The target is a Cro/Cl family transcriptional regulator.

Target sequence: MKKDRAIELLGGTPKKAAEAMGYRAVQTIYLWPDVLPQATADRVMGVVGRMSKPGKRRRRAQPTTQEHGHA

Starting antibody Fv, with heavy (HC) and light (LC) chains each numbered sequentially: VH: QVQLVQSGAEVKKPGSSVKVSCKASGYTFTDYYMSWVRQAPGQGLEWIGGIDPDDGITNYNAKFQGRVTITVDKSTTTAYMELSSLRSEDTAVYFCARLAEFGGYLGMDVWGQGTTVTVSS VL: DIQMTQSPSSLSASVGDRVTITCKASQSIDNSLAWYQQKPGKAPKFLIYAASTRASGVPDRFSGSGSGTDFTLTISSLQPEDFATYFCQQLYSSPITFGQGTKLEIK

Modelled complex:
Amino acid sequence: MKKDRAIELLGGTPKKAAEAMGYRAVQTIYLWPDVLPQATADRVMGVVGRMSKPGKRRRRAQPTTQEHGHA
Amino acid sequence: QVQLVQSGAEVKKPGSSVKVSCKASGYTFTDYYMSWVRQAPGQGLEWIGGIDPDDGITNYNAKFQGRVTITVDKSTTTAYMELSSLRSEDTAVYFCARLAEFGGYLGMDVWGQGTTVTVSS
Amino acid sequence: DIQMTQSPSSLSASVGDRVTITCKASQSIDNSLAWYQQKPGKAPKFLIYAASTRASGVPDRFSGSGSGTDFTLTISSLQPEDFATYFCQQLYSSPITFGQGTKLEIK
């Protein structure tokens, strides 16, 4: 997957792509190699799949599963 | 005032490892990518890699892949670069540099003072 | 990887001279080029980004131009504090790469 294609799928700008991927530093998107490594490409496709189906966001046990969900 | 302060000079033997620290202050540490660049004596600048401090995602120059580890400690706003299996060719000044974005373009706008690493037998 | 080639490797000039340093990329990098000034024993100092935009606090005698593959840094009237090594840098794609540097010496 080319970097430009990934950015297009993730919202069309590096800023929107960073937001979609959950990056705080937009520079992370800017510094992607021209052709994405397979692991990164797979993560992009997972993110894109969630964006196209708004009602199918993963159920967050949201930080609560990291906290004291175990008793 | 944005500032990057690096750890002191190191003398190492071939085959050992070095870990250089870079303490950031004066800005929101997790908002800016941190890069590492080195300069061998009398030579140009070479990008080693960098890290997004928020999630720890790294990007390494393939030349250093397998020998370099870049990490951060968000609680102390400090970045680290560790280079292993040192050779004499690794003798250089190692810089950390903050990467900033200006209207879609990048620049390393703030640099640490540099850390001299000497590898000799 | 995108290779950056600077010319000349070194030059001698006098105070008041106009100096031109060039940087050539092995493929198009659009305007994603920065220039840095480095004095002996010091870290590089950010001069120019986006090929032609001066960083904050940089004197207007420094100017950059070019796009694509061919870029130029010009110092219009050389001052004593400008004797240094200058580096171009592409930030178009990973890995980030630098030119080999141009050492500007006093004549």

None of these antibodies has been made or assayed, so every structure and outcome is a prediction.

## Round 1

HC L106, in CDR-H3, rests against target Q27 and Y30. What does HC L106W do?

Result: Predicted affinity decreases, and the starting design stays. The variant has no reliable modelled pose, but tryptophan may be too bulky for this space.

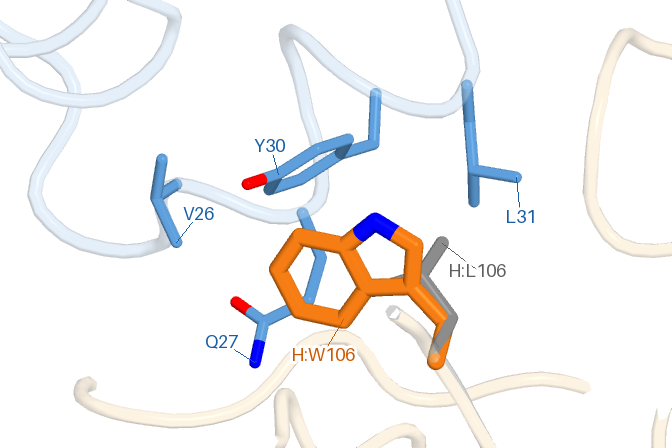
HC L106W is overlaid on the earlier pose, with the old side chain gray, the new one orange and target V26, Q27, Y30 and L31 blue. Dashes in these pictures mark polar contacts in a single prediction; the description keeps to bonds found in a majority of the models.

## Round 2

HC T30, in CDR-H1, hydrogen-bonds to target R24. How does HC T30L fare?

Result: Predicted affinity increases, making this the best design so far. Leucine lies against target R24, probably suiting the arginine's hydrocarbon stem. HC D54 loses its salt bridge to that arginine, while HC D52 and HC D55 gain packing with target T28 and Y23, respectively.

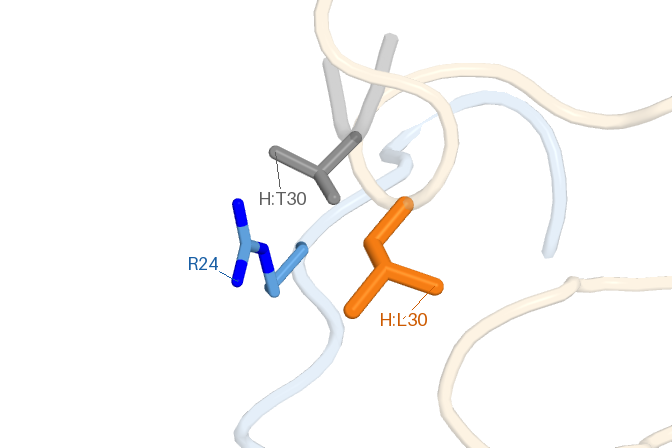
HC T30L is shown beside target R24.

## Round 3

HC Y32, in CDR-H1, only grazes target A25 and Q27. Does HC Y32N matter?

Result: The substitution decreases predicted affinity and is dropped. Asparagine brushes only target Q27, and HC D55 loses its packing with target Y23. The ring may help position the binding loops.

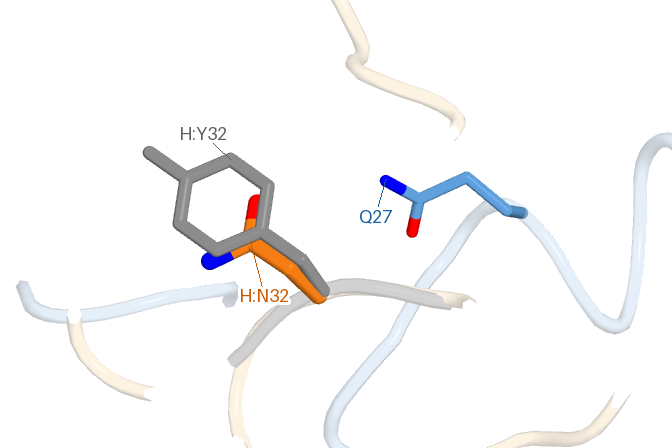
HC Y32N appears near target Q27, with the earlier binder overlaid on the new pose.

## Round 4

HC Y33, in CDR-H1, lies across target Q27, T28 and L31. What follows from HC Y33W?

Result: Predicted affinity decreases, so tyrosine stays. Tryptophan keeps those contacts and adds a hydrogen bond to target T28, but HC D52, D55 and L106 lose packing with target T28, Y23 and Q27, respectively. The larger ring may displace its neighbours.

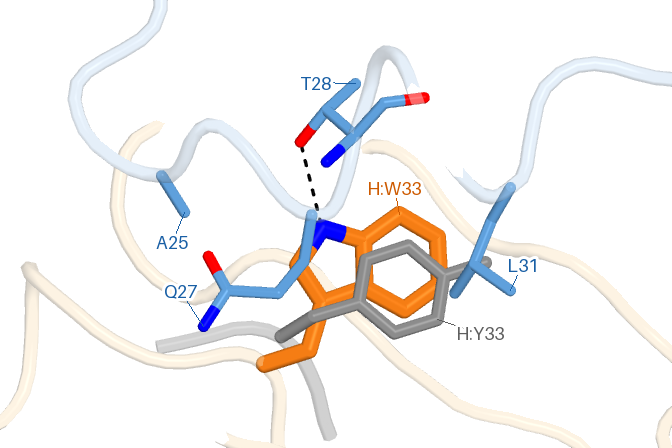
HC Y33W is shown with target A25, Q27, T28 and L31.

## Round 5

HC D54, in CDR-H2, sits against target R24. What is the effect of HC D54E?

Result: A large decrease in predicted affinity rules it out. No dependable pose emerges. Since the charge is unchanged, the extra length is the likely problem.

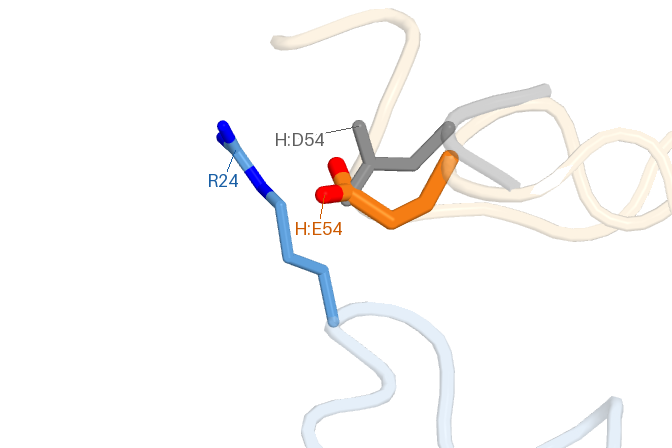
HC D54E is overlaid on the earlier pose beside target R24.

## Round 6

HC L30 touches target R24, while HC D52, in CDR-H2, contacts and hydrogen-bonds to target T28. How do HC L30W and HC D52E fare together?

Result: Predicted affinity decreases, and neither is kept. Tryptophan still meets target R24. Glutamate touches target Y23, A25 and T28, but hydrogen-bonds to the A25 backbone instead of T28. That exchange may be costly, though either substitution could be responsible.

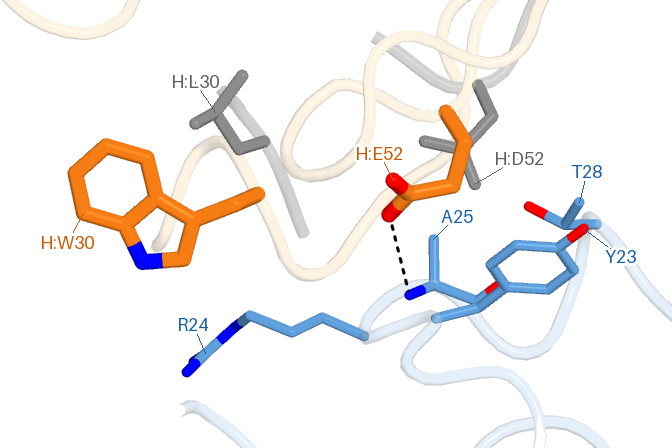
HC L30W and HC D52E appear with target Y23, R24, A25 and T28.

## Round 7

HC D54 contacts target R24, and the backbone of HC G104, in CDR-H3, hydrogen-bonds to target Y30. What happens with HC D54H plus HC G104V?

Result: The pair sharply decreases predicted affinity and is discarded. The pose is uncertain. Losing the short acidic side chain, the flexible glycine or both could be the cause.

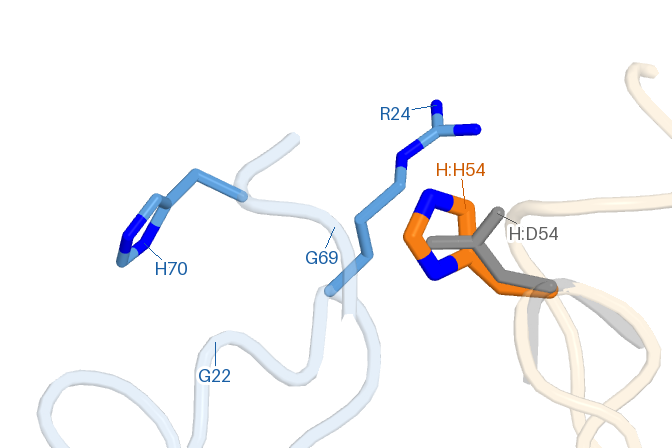
HC D54H is shown with target G22, R24, G69 and H70.

## Round 8

HC G104 reaches target Y30 through its backbone. What does HC G104L do alone?

Result: Predicted affinity decreases steeply, so glycine stays. The variant cannot be placed reliably. The loop may need glycine's backbone freedom or lack room for a side chain.

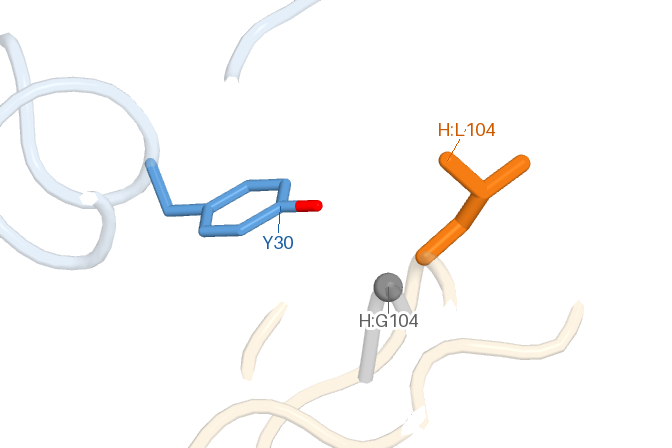
HC G104L appears beside target Y30.

## Round 9

HC D31, in CDR-H1, forms a salt bridge with target R24. How does HC D31S compare?

Result: With serine, predicted affinity decreases, and aspartate is retained. Serine only skims target R24, A25 and Q27, suggesting that the lost charge pairing matters.

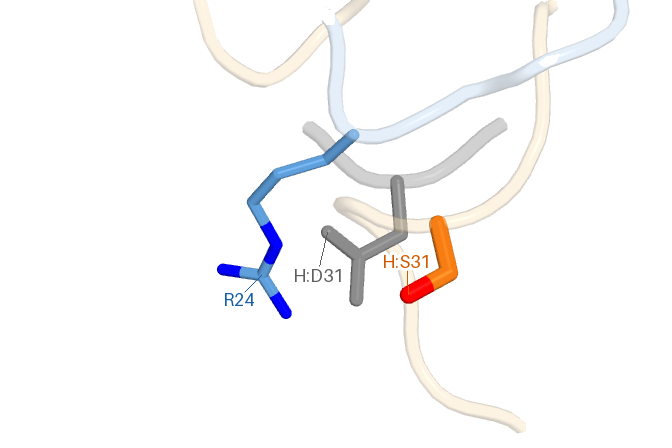
HC D31S is shown near target R24.

## Round 10

The ring of HC Y33 covers target Q27, T28 and L31. What comes of HC Y33R?

Result: Predicted affinity decreases greatly, and arginine is rejected. There is no trustworthy pose to inspect, but a flexible, charged side chain probably replaces the ring's flat surface poorly.

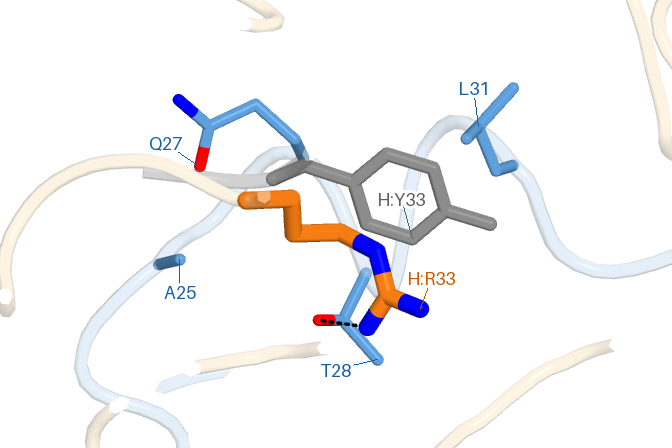
HC Y33R appears with target A25, Q27, T28 and L31.

## Round 11

HC D55, in CDR-H2, leans on target Y23 and forms a salt bridge with target R43. What does HC D55Q change?

Result: A large increase in predicted affinity makes this the best design so far. Glutamine stays against target Y23 and hydrogen-bonds to R43, while HC Y33 gains a backbone hydrogen bond to target Q27. A longer, neutral amide may fit better or ease repulsion near HC D52 and D54.

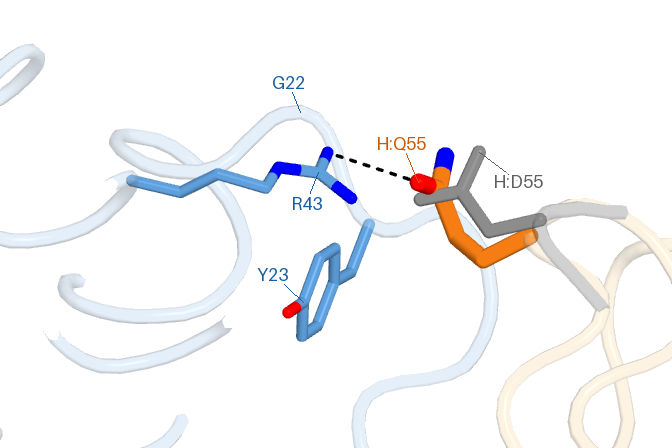
HC D55Q is shown with target G22, Y23 and R43.

## Round 12

HC D31 pairs its charge with target R24. How does HC D31E fare?

Result: Predicted affinity is essentially unchanged, and aspartate stays. Glutamate preserves the salt bridge and adds packing against target R24. Taken with the serine variant, this suggests that charge matters more than length here.

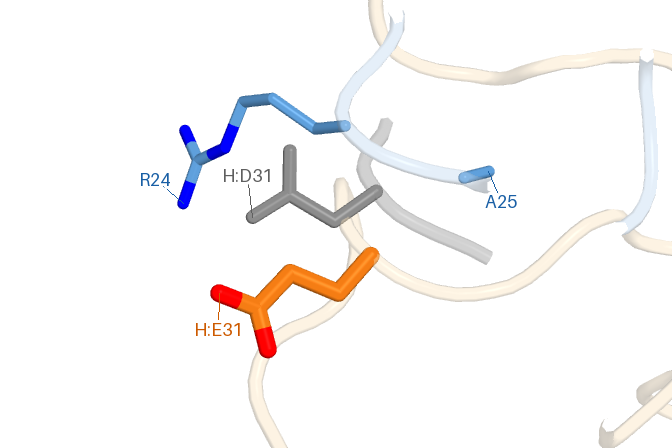
HC D31E appears beside target R24 and A25.

## Round 13

LC T53, in CDR-L2, makes no consistent contact with the target. What does LC T53S do?

Result: Predicted affinity holds about level, and the substitution is not adopted. Serine also lacks a lasting contact, which probably explains the indifference.

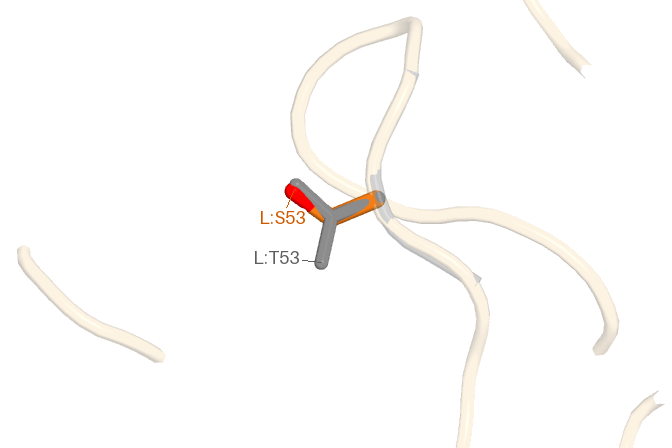
LC T53S is shown with the earlier binder overlaid on the new pose.

## Round 14

HC Y33 now rests on target Q27 and L31, with a backbone hydrogen bond to Q27. What is the effect of HC Y33K?

Result: Predicted affinity decreases sharply, so tyrosine remains. Lysine touches target Q27 and T28 but loses L31 and the hydrogen bond. HC D52 and I57 lose packing with target T28, and HC Q55 loses its bond to target R43. The ring seems to organize this whole patch.

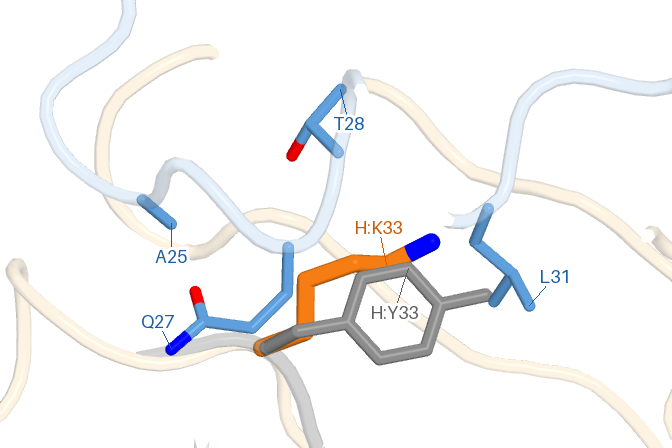
HC Y33K appears with target A25, Q27, T28 and L31.

## Round 15

HC D52 sits against target T28 and hydrogen-bonds to it. What happens with HC D52T?

Result: Threonine greatly decreases predicted affinity and is dropped. It touches target T28 without the hydrogen bond. HC I57 also loses its contact with target T28, and HC Q55 its bond to target R43. The aspartate's bond may anchor CDR-H2.

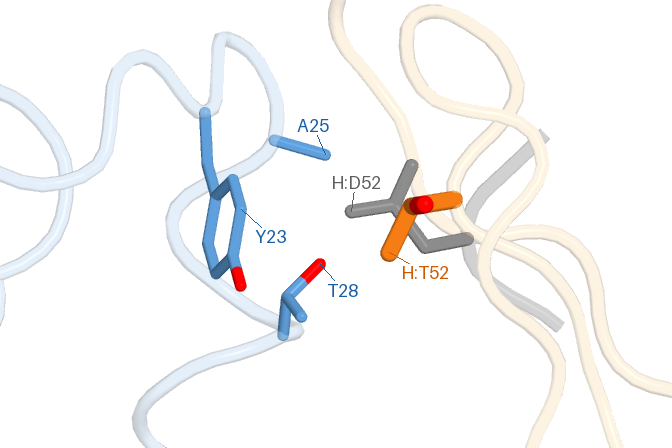
HC D52T is shown with target Y23, A25 and T28.

## Round 16

HC L106 contacts target Q27 and Y30, and LC I96, in CDR-L3, touches target L31. What do HC L106I and LC I96L do together?

Result: Predicted affinity increases, and both join the best design so far. Each position keeps its partners. Framework residue HC W47 gains contact with target L31, while HC L99 loses its backbone hydrogen bond to target Q27. The reshaped hydrophobic surface may fit more snugly, though neither substitution can be credited alone.

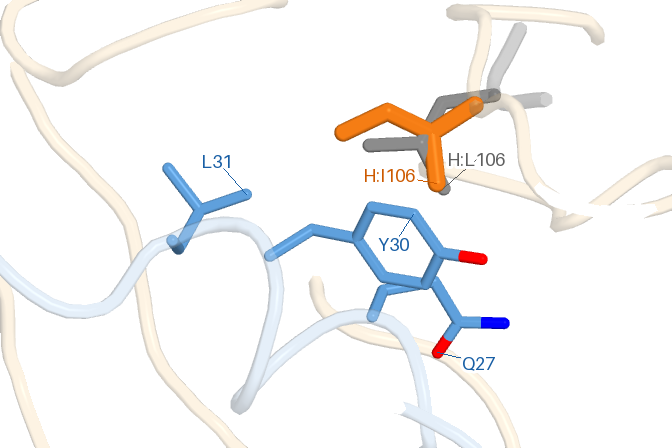
HC L106I appears with target Q27, Y30 and L31.

## Round 17

HC I57, in CDR-H2, lies against target Y23 and T28, and the HC G104 backbone hydrogen-bonds to target Y30. How do HC I57W and HC G104F fare?

Result: Predicted affinity decreases steeply, and neither is kept. No convincing pose emerges. Replacing the glycine may be enough to explain this, as with HC G104L, so the tryptophan's effect is unknown.

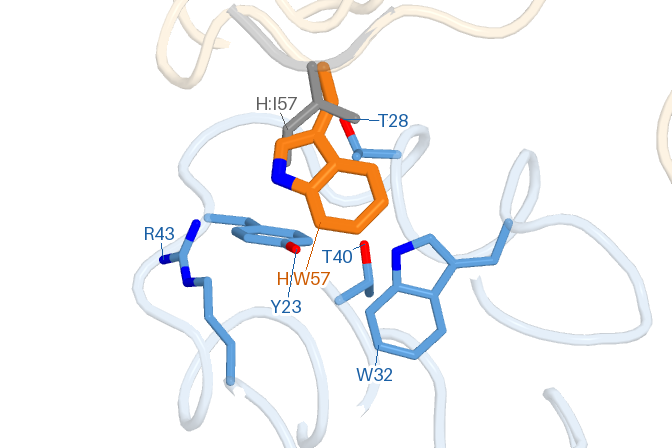
HC I57W is overlaid on the earlier pose near target Y23, T28, W32, T40 and R43.

## What the predictions favor

The best design overall carries HC T30L, HC D55Q, HC L106I and LC I96L. Its predicted affinity is far above that of the start, and its interface is modelled with confidence.

Final sequence: VH: QVQLVQSGAEVKKPGSSVKVSCKASGYTFLDYYMSWVRQAPGQGLEWIGGIDPDQGITNYNAKFQGRVTITVDKSTTTAYMELSSLRSEDTAVYFCARLAEFGGYIGMDVWGQGTTVTVSS VL: DIQMTQSPSSLSASVGDRVTITCKASQSIDNSLAWYQQKPGKAPKFLIYAASTRASGVPDRFSGSGSGTDFTLTISSLQPEDFATYFCQQLYSSPLTFGQGTKLEIK

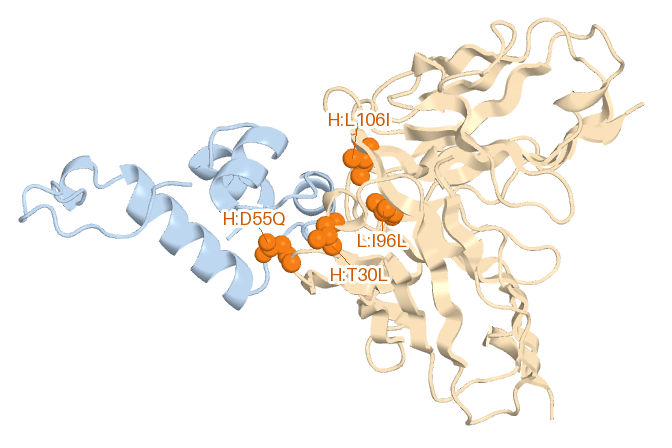
The final complex shows the target in pale blue, the binder in pale orange and the substituted side chains as orange spheres.

At the target helix bearing Q27, T28, Y30 and L31, the predictions favor tyrosine at HC 33, a hydrogen-bonding aspartate at HC 52 and glycine at HC 104. Medium-sized aliphatic side chains complete this patch, with HC I106 and LC L96 favored as a pair.

Around target R24, they favor leucine at HC 30, either acidic residue at HC 31 and the short aspartate at HC 54. Beside target Y23 and R43, they prefer neutral glutamine at HC 55 to a salt-bridging aspartate.

They argue against positive charge or a larger ring at HC 33, bulky residues at HC 104, tryptophan at HC 106, and trading the HC Y32 ring for asparagine, however light its direct contact.